# Substitutions in a minibinder against an EthD domain-containing protein

The target was an EthD domain-containing protein from leotiomyceta.

Target sequence: MPSYVTVVYPQGAKFNKDYYKSTHMPLVEAKWKQYGLKSWKVLYLPDDAPYTVEAILEFDNIGEFQTAASSPEAKEVLGDIENFSDKQPVIIAGDVAYSG

Starting binder sequence: DFDDDFLVFEGGNPAFFWLYMQLQRARRRMPEDEYRSIRREVEEFIEENEFRAGSGSSPYAFDLAEEFRDAIIEAARRQ

Modelled complex:
Amino acid sequence: MPSYVTVVYPQGAKFNKDYYKSTHMPLVEAKWKQYGLKSWKVLYLPDDAPYTVEAILEFDNIGEFQTAASSPEAKEVLGDIENFSDKQPVIIAGDVAYSG
Amino acid sequence: DFDDDFLVFEGGNPAFFWLYMQLQRARRRMPEDEYRSIRREVEEFIEENEFRAGSGSSPYAFDLAEEFRDAIIEAARRQ
């Protein structure tokens, strides 16, 4: 069963959407494809939501995400956050329990 | 903070998130009491070093996290 990782950046962050799209997400894909990153999508959230940007990453299972996030390559991915956001994200991950 | 039942990380220095991921990966090969002891040490390390890590990616924050992983997490795995 797949796992999903939800990454949300707080509303009010100085968030560079162009950098995120053109640089950060391609970096994530390039570095984490080897660890089972299958797909991703990014949502821009309404101005009255508690978060401004949400990324949803799909992995084959939670162990693959844990491997990706603990890898040497993760330092580059995680270290890039300061280049587009002045606030750190909330990261939530879990295995799919059921689907429709 | 880190929730064992769900993988939840609420803000903080990315090197500390990386360190938590090292612990979660290692958890599968530890007795539960050893895991809880090491987790407390990780949490204490993060608390003690949060001021020094500063805001954003301190160049040495990942170096500190790697040293702690080697000294505590990897050492415990060898037994």

Every structure and outcome below came from a model's prediction, not from a laboratory measurement.

## Trial 1

Four binder residues were changed together: leucine 7 to tryptophan, phenylalanine 9 to valine, glutamine 22 to phenylalanine and serine 57 to asparagine. Predicted binding was reduced, and the starting design was kept.

Leu7 and Phe9, on the binder's strand, had made backbone hydrogen bonds with target Ala93 and Ile91. Gln22 had hydrogen-bonded to the backbone of target Ser70, and Ser57 to target Glu82. The variant could not be placed reliably, and no single substitution could be blamed.

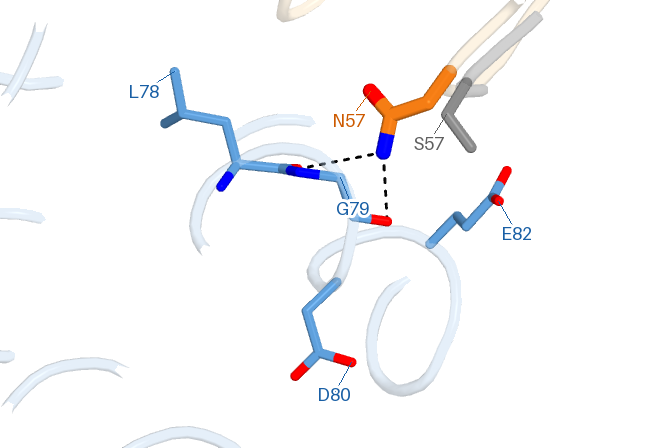
Serine 57 to asparagine near target Gly79 and Glu82, with the old side chain in gray, the new one in orange and target residues in blue. Throughout, dashed lines are the polar contacts of just the one model drawn; a bond that most other predictions lack is treated as absent in the text.

## Trial 2

Changing glycine 11 to proline, in the loop after the binder's strand, lowered predicted affinity, and the substitution was dropped.

Gly11 had shared a backbone hydrogen bond with target Pro89. Proline has no amide hydrogen to donate and restricts the backbone, so it may have disrupted this bond or the turn around it. The model found no dependable binding position.

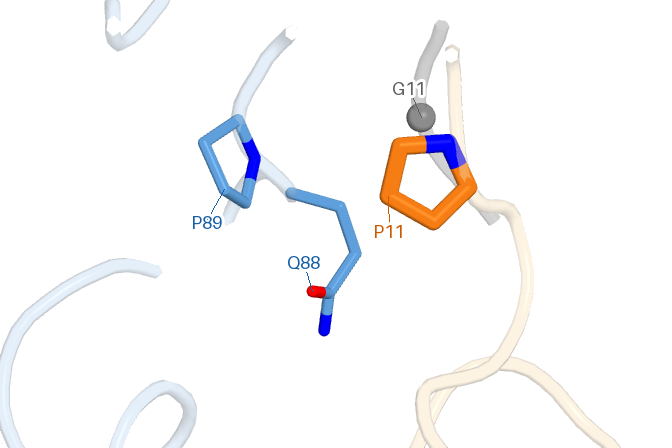
Glycine 11 to proline beside target Gln88 and Pro89.

## Trial 3

The substitution of glutamate 66 to isoleucine, in the binder's third helix, gave a design expected to be a weaker binder. It was not retained.

Glu66 had formed a salt bridge with target Lys75. Isoleucine offers no charge to pair with the lysine, which plausibly explained the loss, although the new complex was too uncertain to inspect.

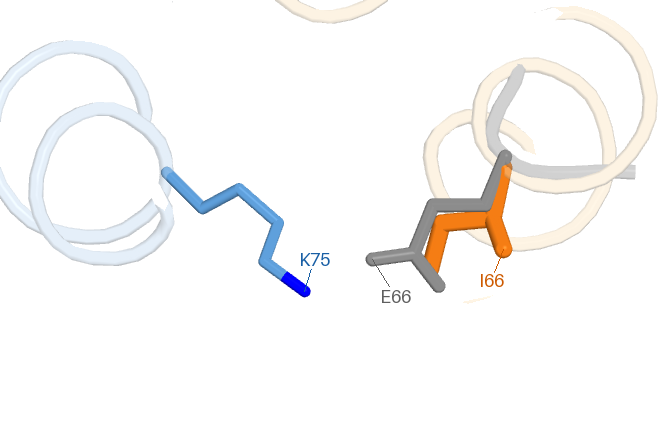
Glutamate 66 to isoleucine next to target Lys75.

## Trial 4

With phenylalanine 62 to valine, also in the third helix, predicted affinity fell sharply. The starting design remained the best so far.

The ring of Phe62 had rested against target Lys75, whose long hydrocarbon stem can pack like a nonpolar side chain. Valine was probably too short to cover it and is also less suited to a helix. No convincing complex emerged.

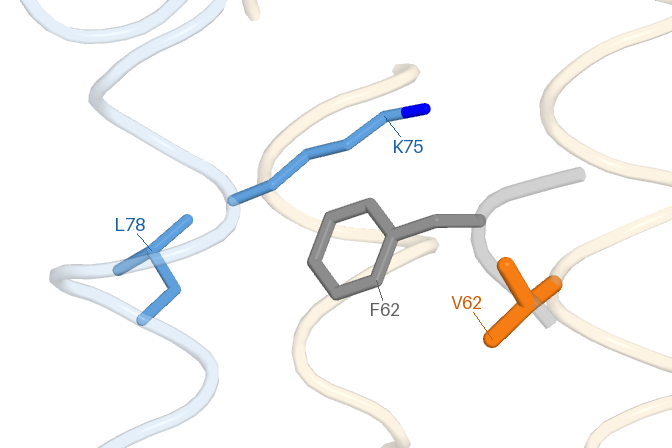
Phenylalanine 62 to valine with target Lys75 and Leu78.

## Trial 5

Changing tryptophan 18 to phenylalanine in the first helix made the design less likely to bind, by the model, so tryptophan stayed.

Trp18 had packed against target Ser70, Lys75 and Leu78 while hydrogen-bonding to the backbone at Ser70 and Ser71. Phenylalanine is aromatic too, but smaller and without the indole NH. Its placement was uncertain, and either difference could have mattered.

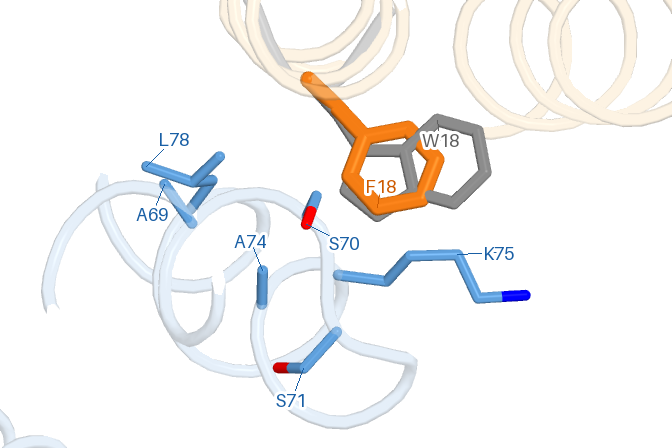
Tryptophan 18 to phenylalanine among target Ser70, Ser71, Lys75 and Leu78.

## Trial 6

Valine 8 to glutamine, on the binder's strand, left predicted binding essentially unchanged and was not carried forward.

Val8 had packed against target Ile92, whereas Gln8 only grazed Ile91 and Ile92. This small hydrophobic contact apparently contributed little, and backbone pairing between strands does not require it.

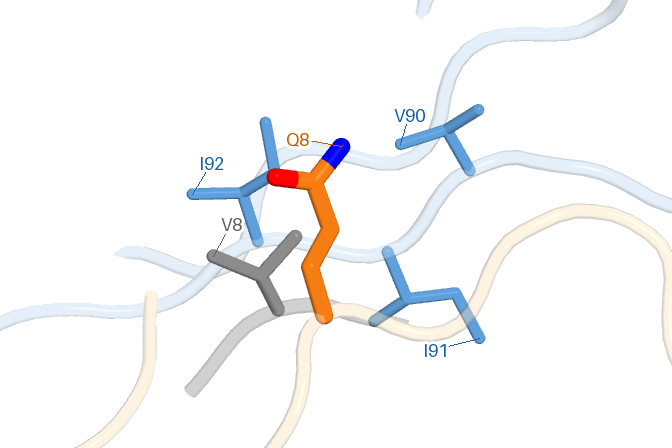
Valine 8 to glutamine beside target Val90, Ile91 and Ile92.

## Trial 7

Changing glutamine 22 to alanine in the first helix greatly improved predicted binding, and this variant became the best design so far.

Gln22 had packed on target Ser70 and hydrogen-bonded to its backbone, while Ala22 scarcely reached it. Two binder arginines moved in: Arg25 gained a hydrogen bond to Ser70, and Arg69 gained one to its backbone. The small, helix-favoring alanine may have cleared room for them, so that giving up one direct contact allowed a better arrangement around it.

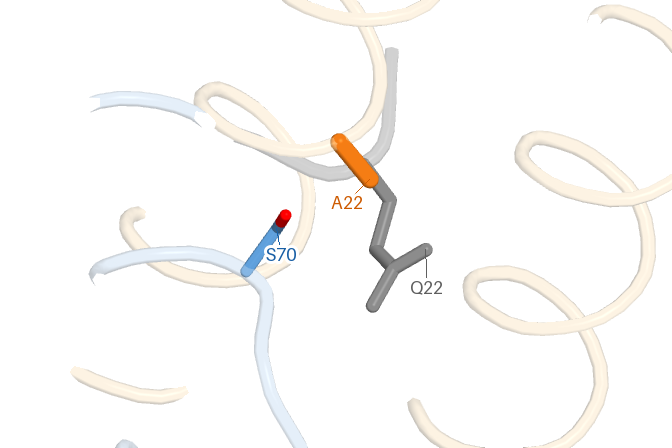
Glutamine 22 to alanine opposite target Ser70.

## Trial 8

Predicted affinity held about level after arginine 25 to tyrosine, one helical turn farther along. The alanine 22 design was kept as it was.

Tyr25 preserved the packing on target Thr67 but not the hydrogen bond to Ser70. Elsewhere, binder Phe9 gained packing on target Ile91, binder Asp63 and Glu66 gained a salt bridge and packing, respectively, with target Lys75, and binder Leu7 lost its packing on target Ala93. The Arg25 hydrogen bond therefore seemed replaceable.

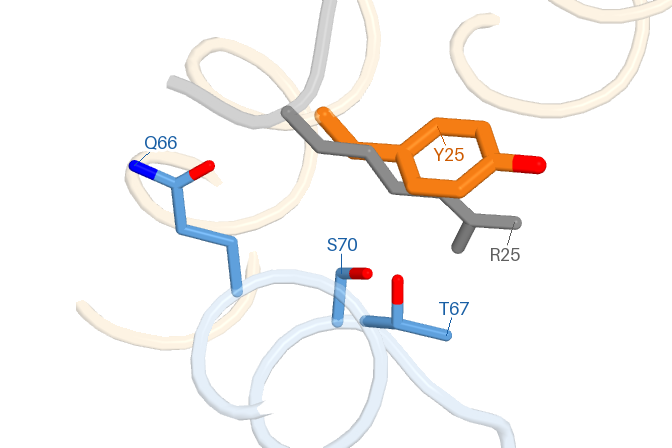
Arginine 25 to tyrosine near target Gln66, Thr67 and Ser70.

## Trial 9

Serine 55 to glutamate, in the binder's second helix, made no appreciable difference to predicted binding and was set aside.

Ser55 had only brushed target Gln88, and Glu55 made no lasting contact. The added charge probably faced solvent at the edge of the interface.

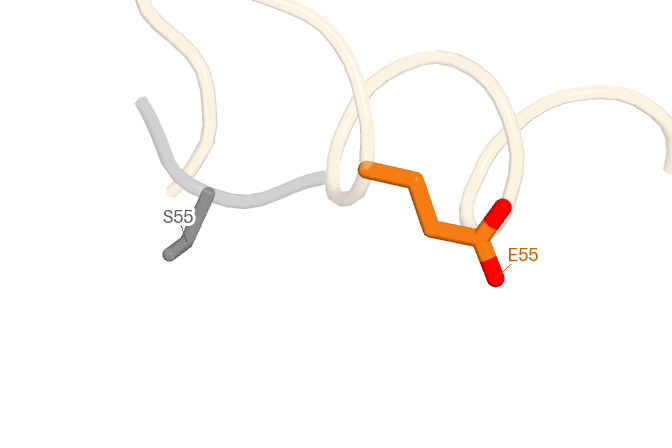
Serine 55 to glutamate, with the old binder laid onto the new pose and no target residue close enough to draw.

## Trial 10

The substitution of phenylalanine 17 to tyrosine in the first helix reduced predicted binding and was discarded.

Phe17 had sat against target Ala69, Leu78 and Ile91, a nonpolar patch spanning helix and strand. Tyr17 kept the latter two contacts but lost Ala69. Its hydroxyl gained no hydrogen bond to the target, and placing an unpaired polar group in such surroundings was the likely cost.

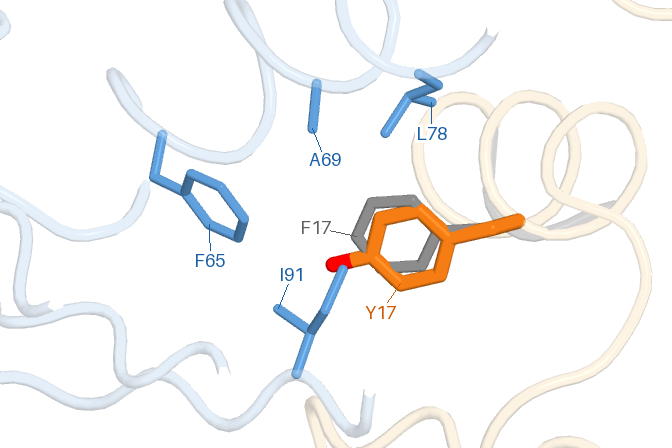
Phenylalanine 17 to tyrosine among target Phe65, Ala69, Leu78 and Ile91.

## Trial 11

This trial combined phenylalanine 17 to tyrosine, methionine 21 to alanine, alanine 22 to asparagine and arginine 28 to lysine, all in the first helix. The result was expected to be a much weaker binder, and none was kept.

Tyr17 retained Ala69 on the target this time. Ala21 still touched target Ala69 and Ser70 but lacked methionine's reach to Phe65 and Gln66, and Lys28 lost arginine's hydrogen bond to target Gln66. Asn22 hydrogen-bonded to the backbone of target Ser70 while binder Arg69 lost its bond there, again suggesting competition for that spot.

Binder Gln24 and Arg25 also lost packing on target Gln66 and Thr67. New packing of binder Phe9 on target Ile91 and binder Trp18 on target Ala74 did not compensate. The individual effects could not be separated.

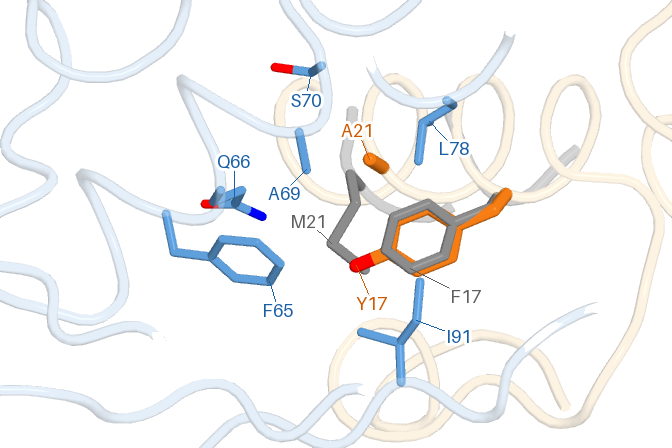
Phenylalanine 17 to tyrosine and methionine 21 to alanine, with target Phe65, Gln66, Ala69, Ser70, Leu78 and Ile91.

## Trial 12

Three substitutions were made together: leucine 7 to valine, arginine 25 to valine and proline 59 to lysine. Predicted affinity rose, and all three joined alanine 22 in the best design so far.

Leu7 had packed on target Ile62 and Ala93 and paired with the Ala93 backbone, whereas Val7 only grazed Ile91 and Ile92. Val25 traded arginine's contacts with target Thr67 and Ser70 for packing on Gln66. Position 59, in the third helix, stayed clear of the target, but neighboring Ser58 gained a backbone hydrogen bond to target Glu82.

Valine suits strands, and removing proline may have let the third helix adjust. The contacts alone did not explain the gain or assign it to one substitution.

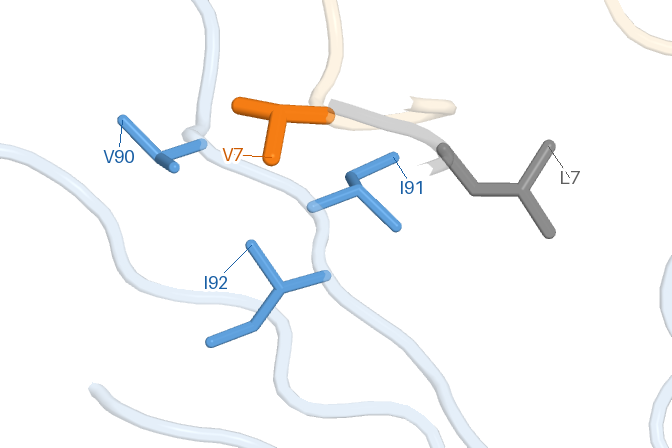
Leucine 7 to valine near target Val90, Ile91 and Ile92, with the old binder laid onto the new pose.

## Trial 13

After phenylalanine 6 to tyrosine on the binder's strand, the design was about as likely to bind as before, by the model. Phenylalanine was retained.

Both rings made only glancing contact with target Ala93 and Gly94. Unlike position 17, this peripheral site probably left the hydroxyl free to meet water.

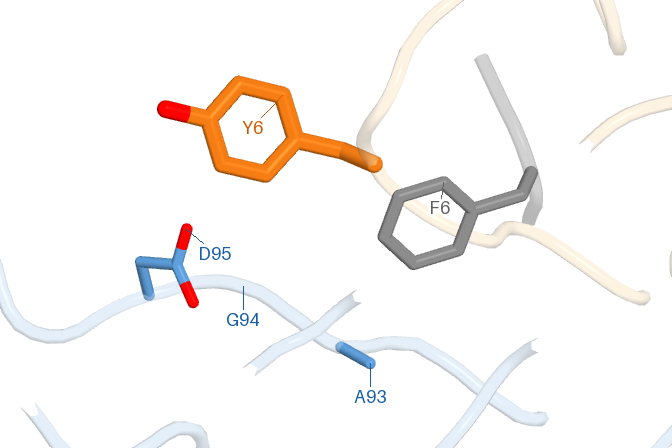
Phenylalanine 6 to tyrosine near target Ala93, Gly94 and Asp95, with the old binder laid onto the new pose.

## Trial 14

Predicted affinity fell with glutamine 24 to tyrosine in the first helix, and the best design so far stood.

Both side chains packed against target Gln66, so the contacts did not account for the drop. A bulky, rigid ring may have fitted this polar spot less easily than flexible glutamine.

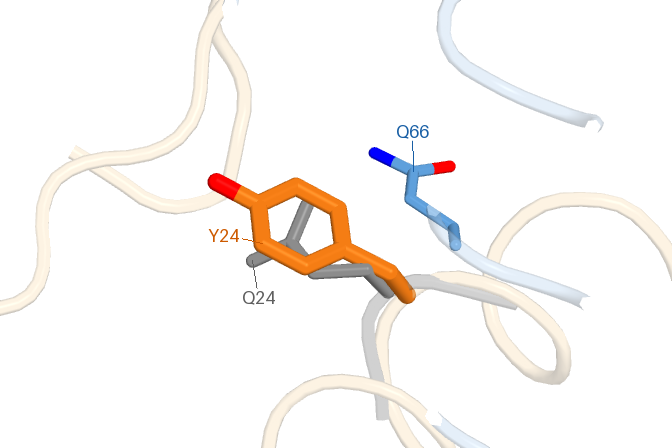
Glutamine 24 to tyrosine against target Gln66.

## Trial 15

Phenylalanine 6 to tryptophan, proline 14 to arginine and arginine 28 to glutamate together reduced predicted binding severely. All were discarded.

Phe6 had been marginal to the interface, Pro14 had packed on target Gln88 from the start of the first helix, and Arg28 had hydrogen-bonded to target Gln66. The model could not settle on a complex. Added bulk, the loss of proline's rigidity or the charge reversal could each have contributed.

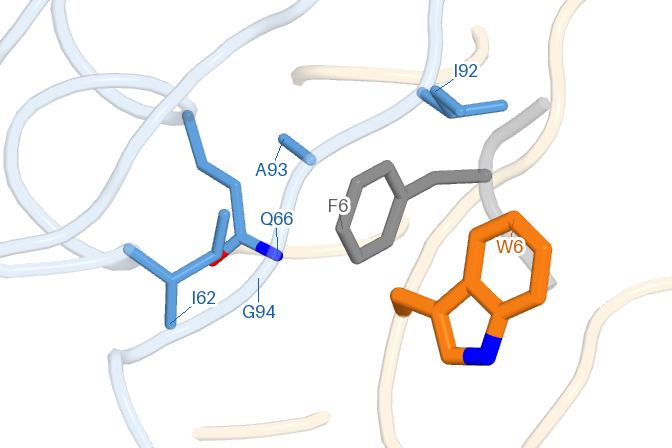
Phenylalanine 6 to tryptophan near target Ile62, Gln66, Ile92, Ala93 and Gly94, with the variant laid onto the earlier design's pose.

## Trial 16

The substitutions were glutamate 10 to lysine, arginine 28 to methionine and arginine 69 to serine. By the model, this design was far less likely to bind, and it was not taken further.

Glu10, on the strand, had just reached target Val90. Arg28 had hydrogen-bonded to target Gln66, and Arg69 had bonded to the backbone of target Ser70 while packing on Ser71 and Pro72. Methionine lacks arginine's hydrogen-bond donors and serine lacks its length. These were plausible causes, but none was tested alone and no reliable complex was obtained.

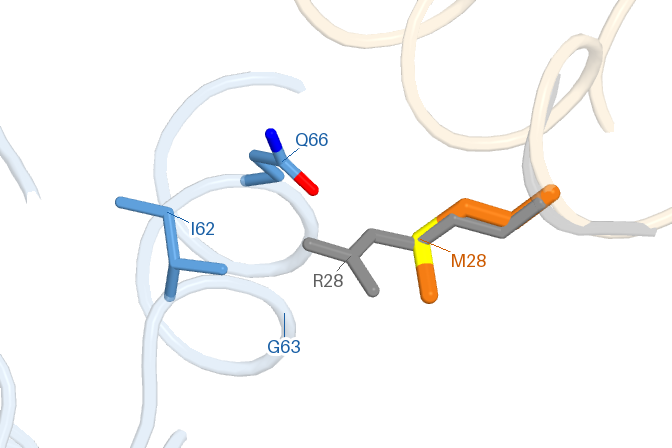
Arginine 28 to methionine near target Ile62, Gly63 and Gln66, with the variant laid onto the earlier design's pose.

## Trial 17

Tryptophan 18 to isoleucine, arginine 28 to serine, serine 57 to lysine and glutamate 66 to arginine were introduced together. Predicted affinity dropped steeply, leaving the best design so far in place.

Ile18 could not reproduce the indole's hydrogen bonding to the target backbone at Ser70 and Ser71, and Ser28 was probably too short to reach target Gln66. Arg66 put a positive charge where glutamate had paired with target Lys75. Ser57 had by then only lightly touched target Glu82. The variant's position was unresolved, but the result agreed with the single substitutions at 18 and 66.

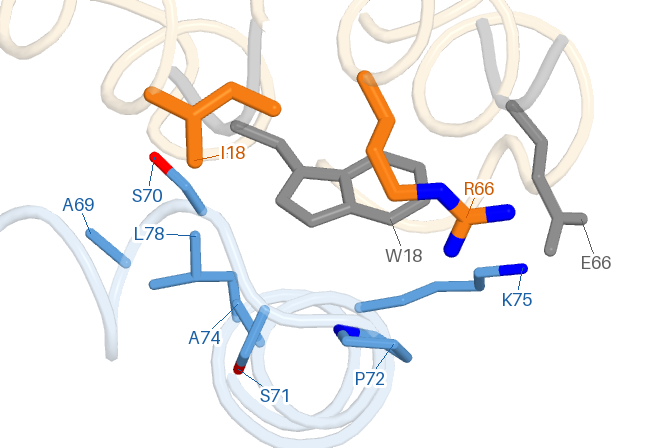
Tryptophan 18 to isoleucine and glutamate 66 to arginine around target Ser70, Ser71, Lys75 and Leu78.

## Trial 18

This trial combined aspartate 4 to proline, phenylalanine 6 to tyrosine, serine 58 to asparagine and phenylalanine 68 to methionine. Predicted binding was improved, and all four were kept.

Asn58, in the third helix, kept serine's backbone hydrogen bond to target Glu82 but lost a further bond to that residue. It added a hydrogen bond to the backbone of target Gly79 and packed on both residues, as its longer amide side chain might allow. Tyr6 now packed on target Ile92. Pro4, in a loop, grazed target Ile62 and Gln66 where aspartate had made no consistent contact, and position 68 stayed off the target.

Tyr6 alone had been neutral, which suggested that the gain needed at least one of the other substitutions.

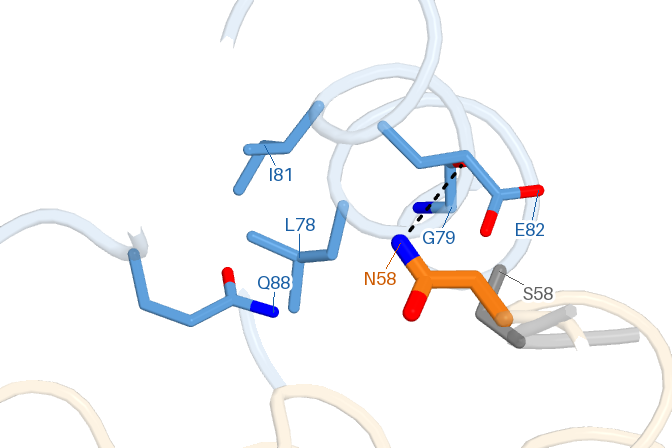
Serine 58 to asparagine among target Leu78, Gly79, Ile81, Glu82 and Gln88.

## The final design

The design from trial 18 was the best overall and was expected to be a much stronger binder than the start. It carried Pro4, Tyr6, Val7, Ala22, Val25, Asn58, Lys59 and Met68, and its interface was predicted with confidence.

Final binder sequence: DFDPDYVVFEGGNPAFFWLYMALQVARRRMPEDEYRSIRREVEEFIEENEFRAGSGSNKYAFDLAEEMRDAIIEAARRQ

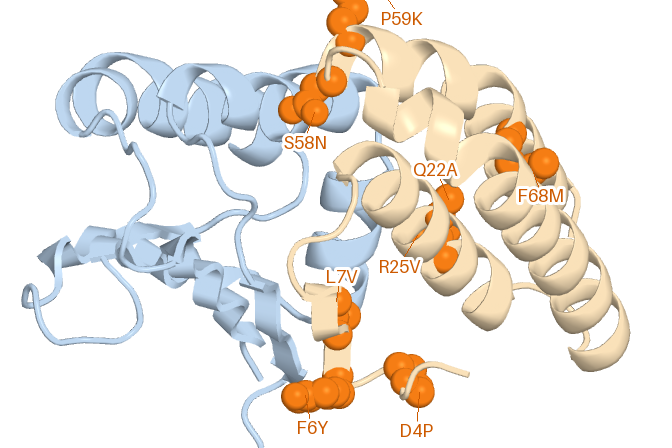
The whole final complex, with the target in pale blue, the binder in pale orange and side chains that differ from the start as orange spheres.

## What this target wants from a binder

The predictions favored a binder strand paired along the target's strand. In the final design, the backbones of Val7, Phe9 and Gly11 bonded to target Ala93, Ile91 and Pro89. Polar substitutions were tolerated at binder positions 6 and 8, but proline at 11 was disfavored.

On the first helix, the model preferred a nonpolar ring at 17 against target Phe65, Ala69, Leu78 and Ile91, and tryptophan at 18 for both packing and hydrogen bonding around target Ser70. A small residue at 22 gave the largest predicted gain, apparently by admitting binder Arg69 to the Ser70 backbone. Position 25 was permissive, while tyrosine at 17 or 24 was best avoided.

On the third helix, the predictions favored a large hydrophobic side chain at 62 and an acidic one at 66, both meeting target Lys75, with binder Asp63 adding another salt bridge. Shrinking Phe62 or removing the charge of Glu66 lowered predicted binding.

Binder Met21 and Arg28 near target Gln66, Arg69 near target Ser70, and Asn58 near target Gly79 and Glu82 also appeared worth keeping. That evidence was less direct, since each was changed only alongside other substitutions.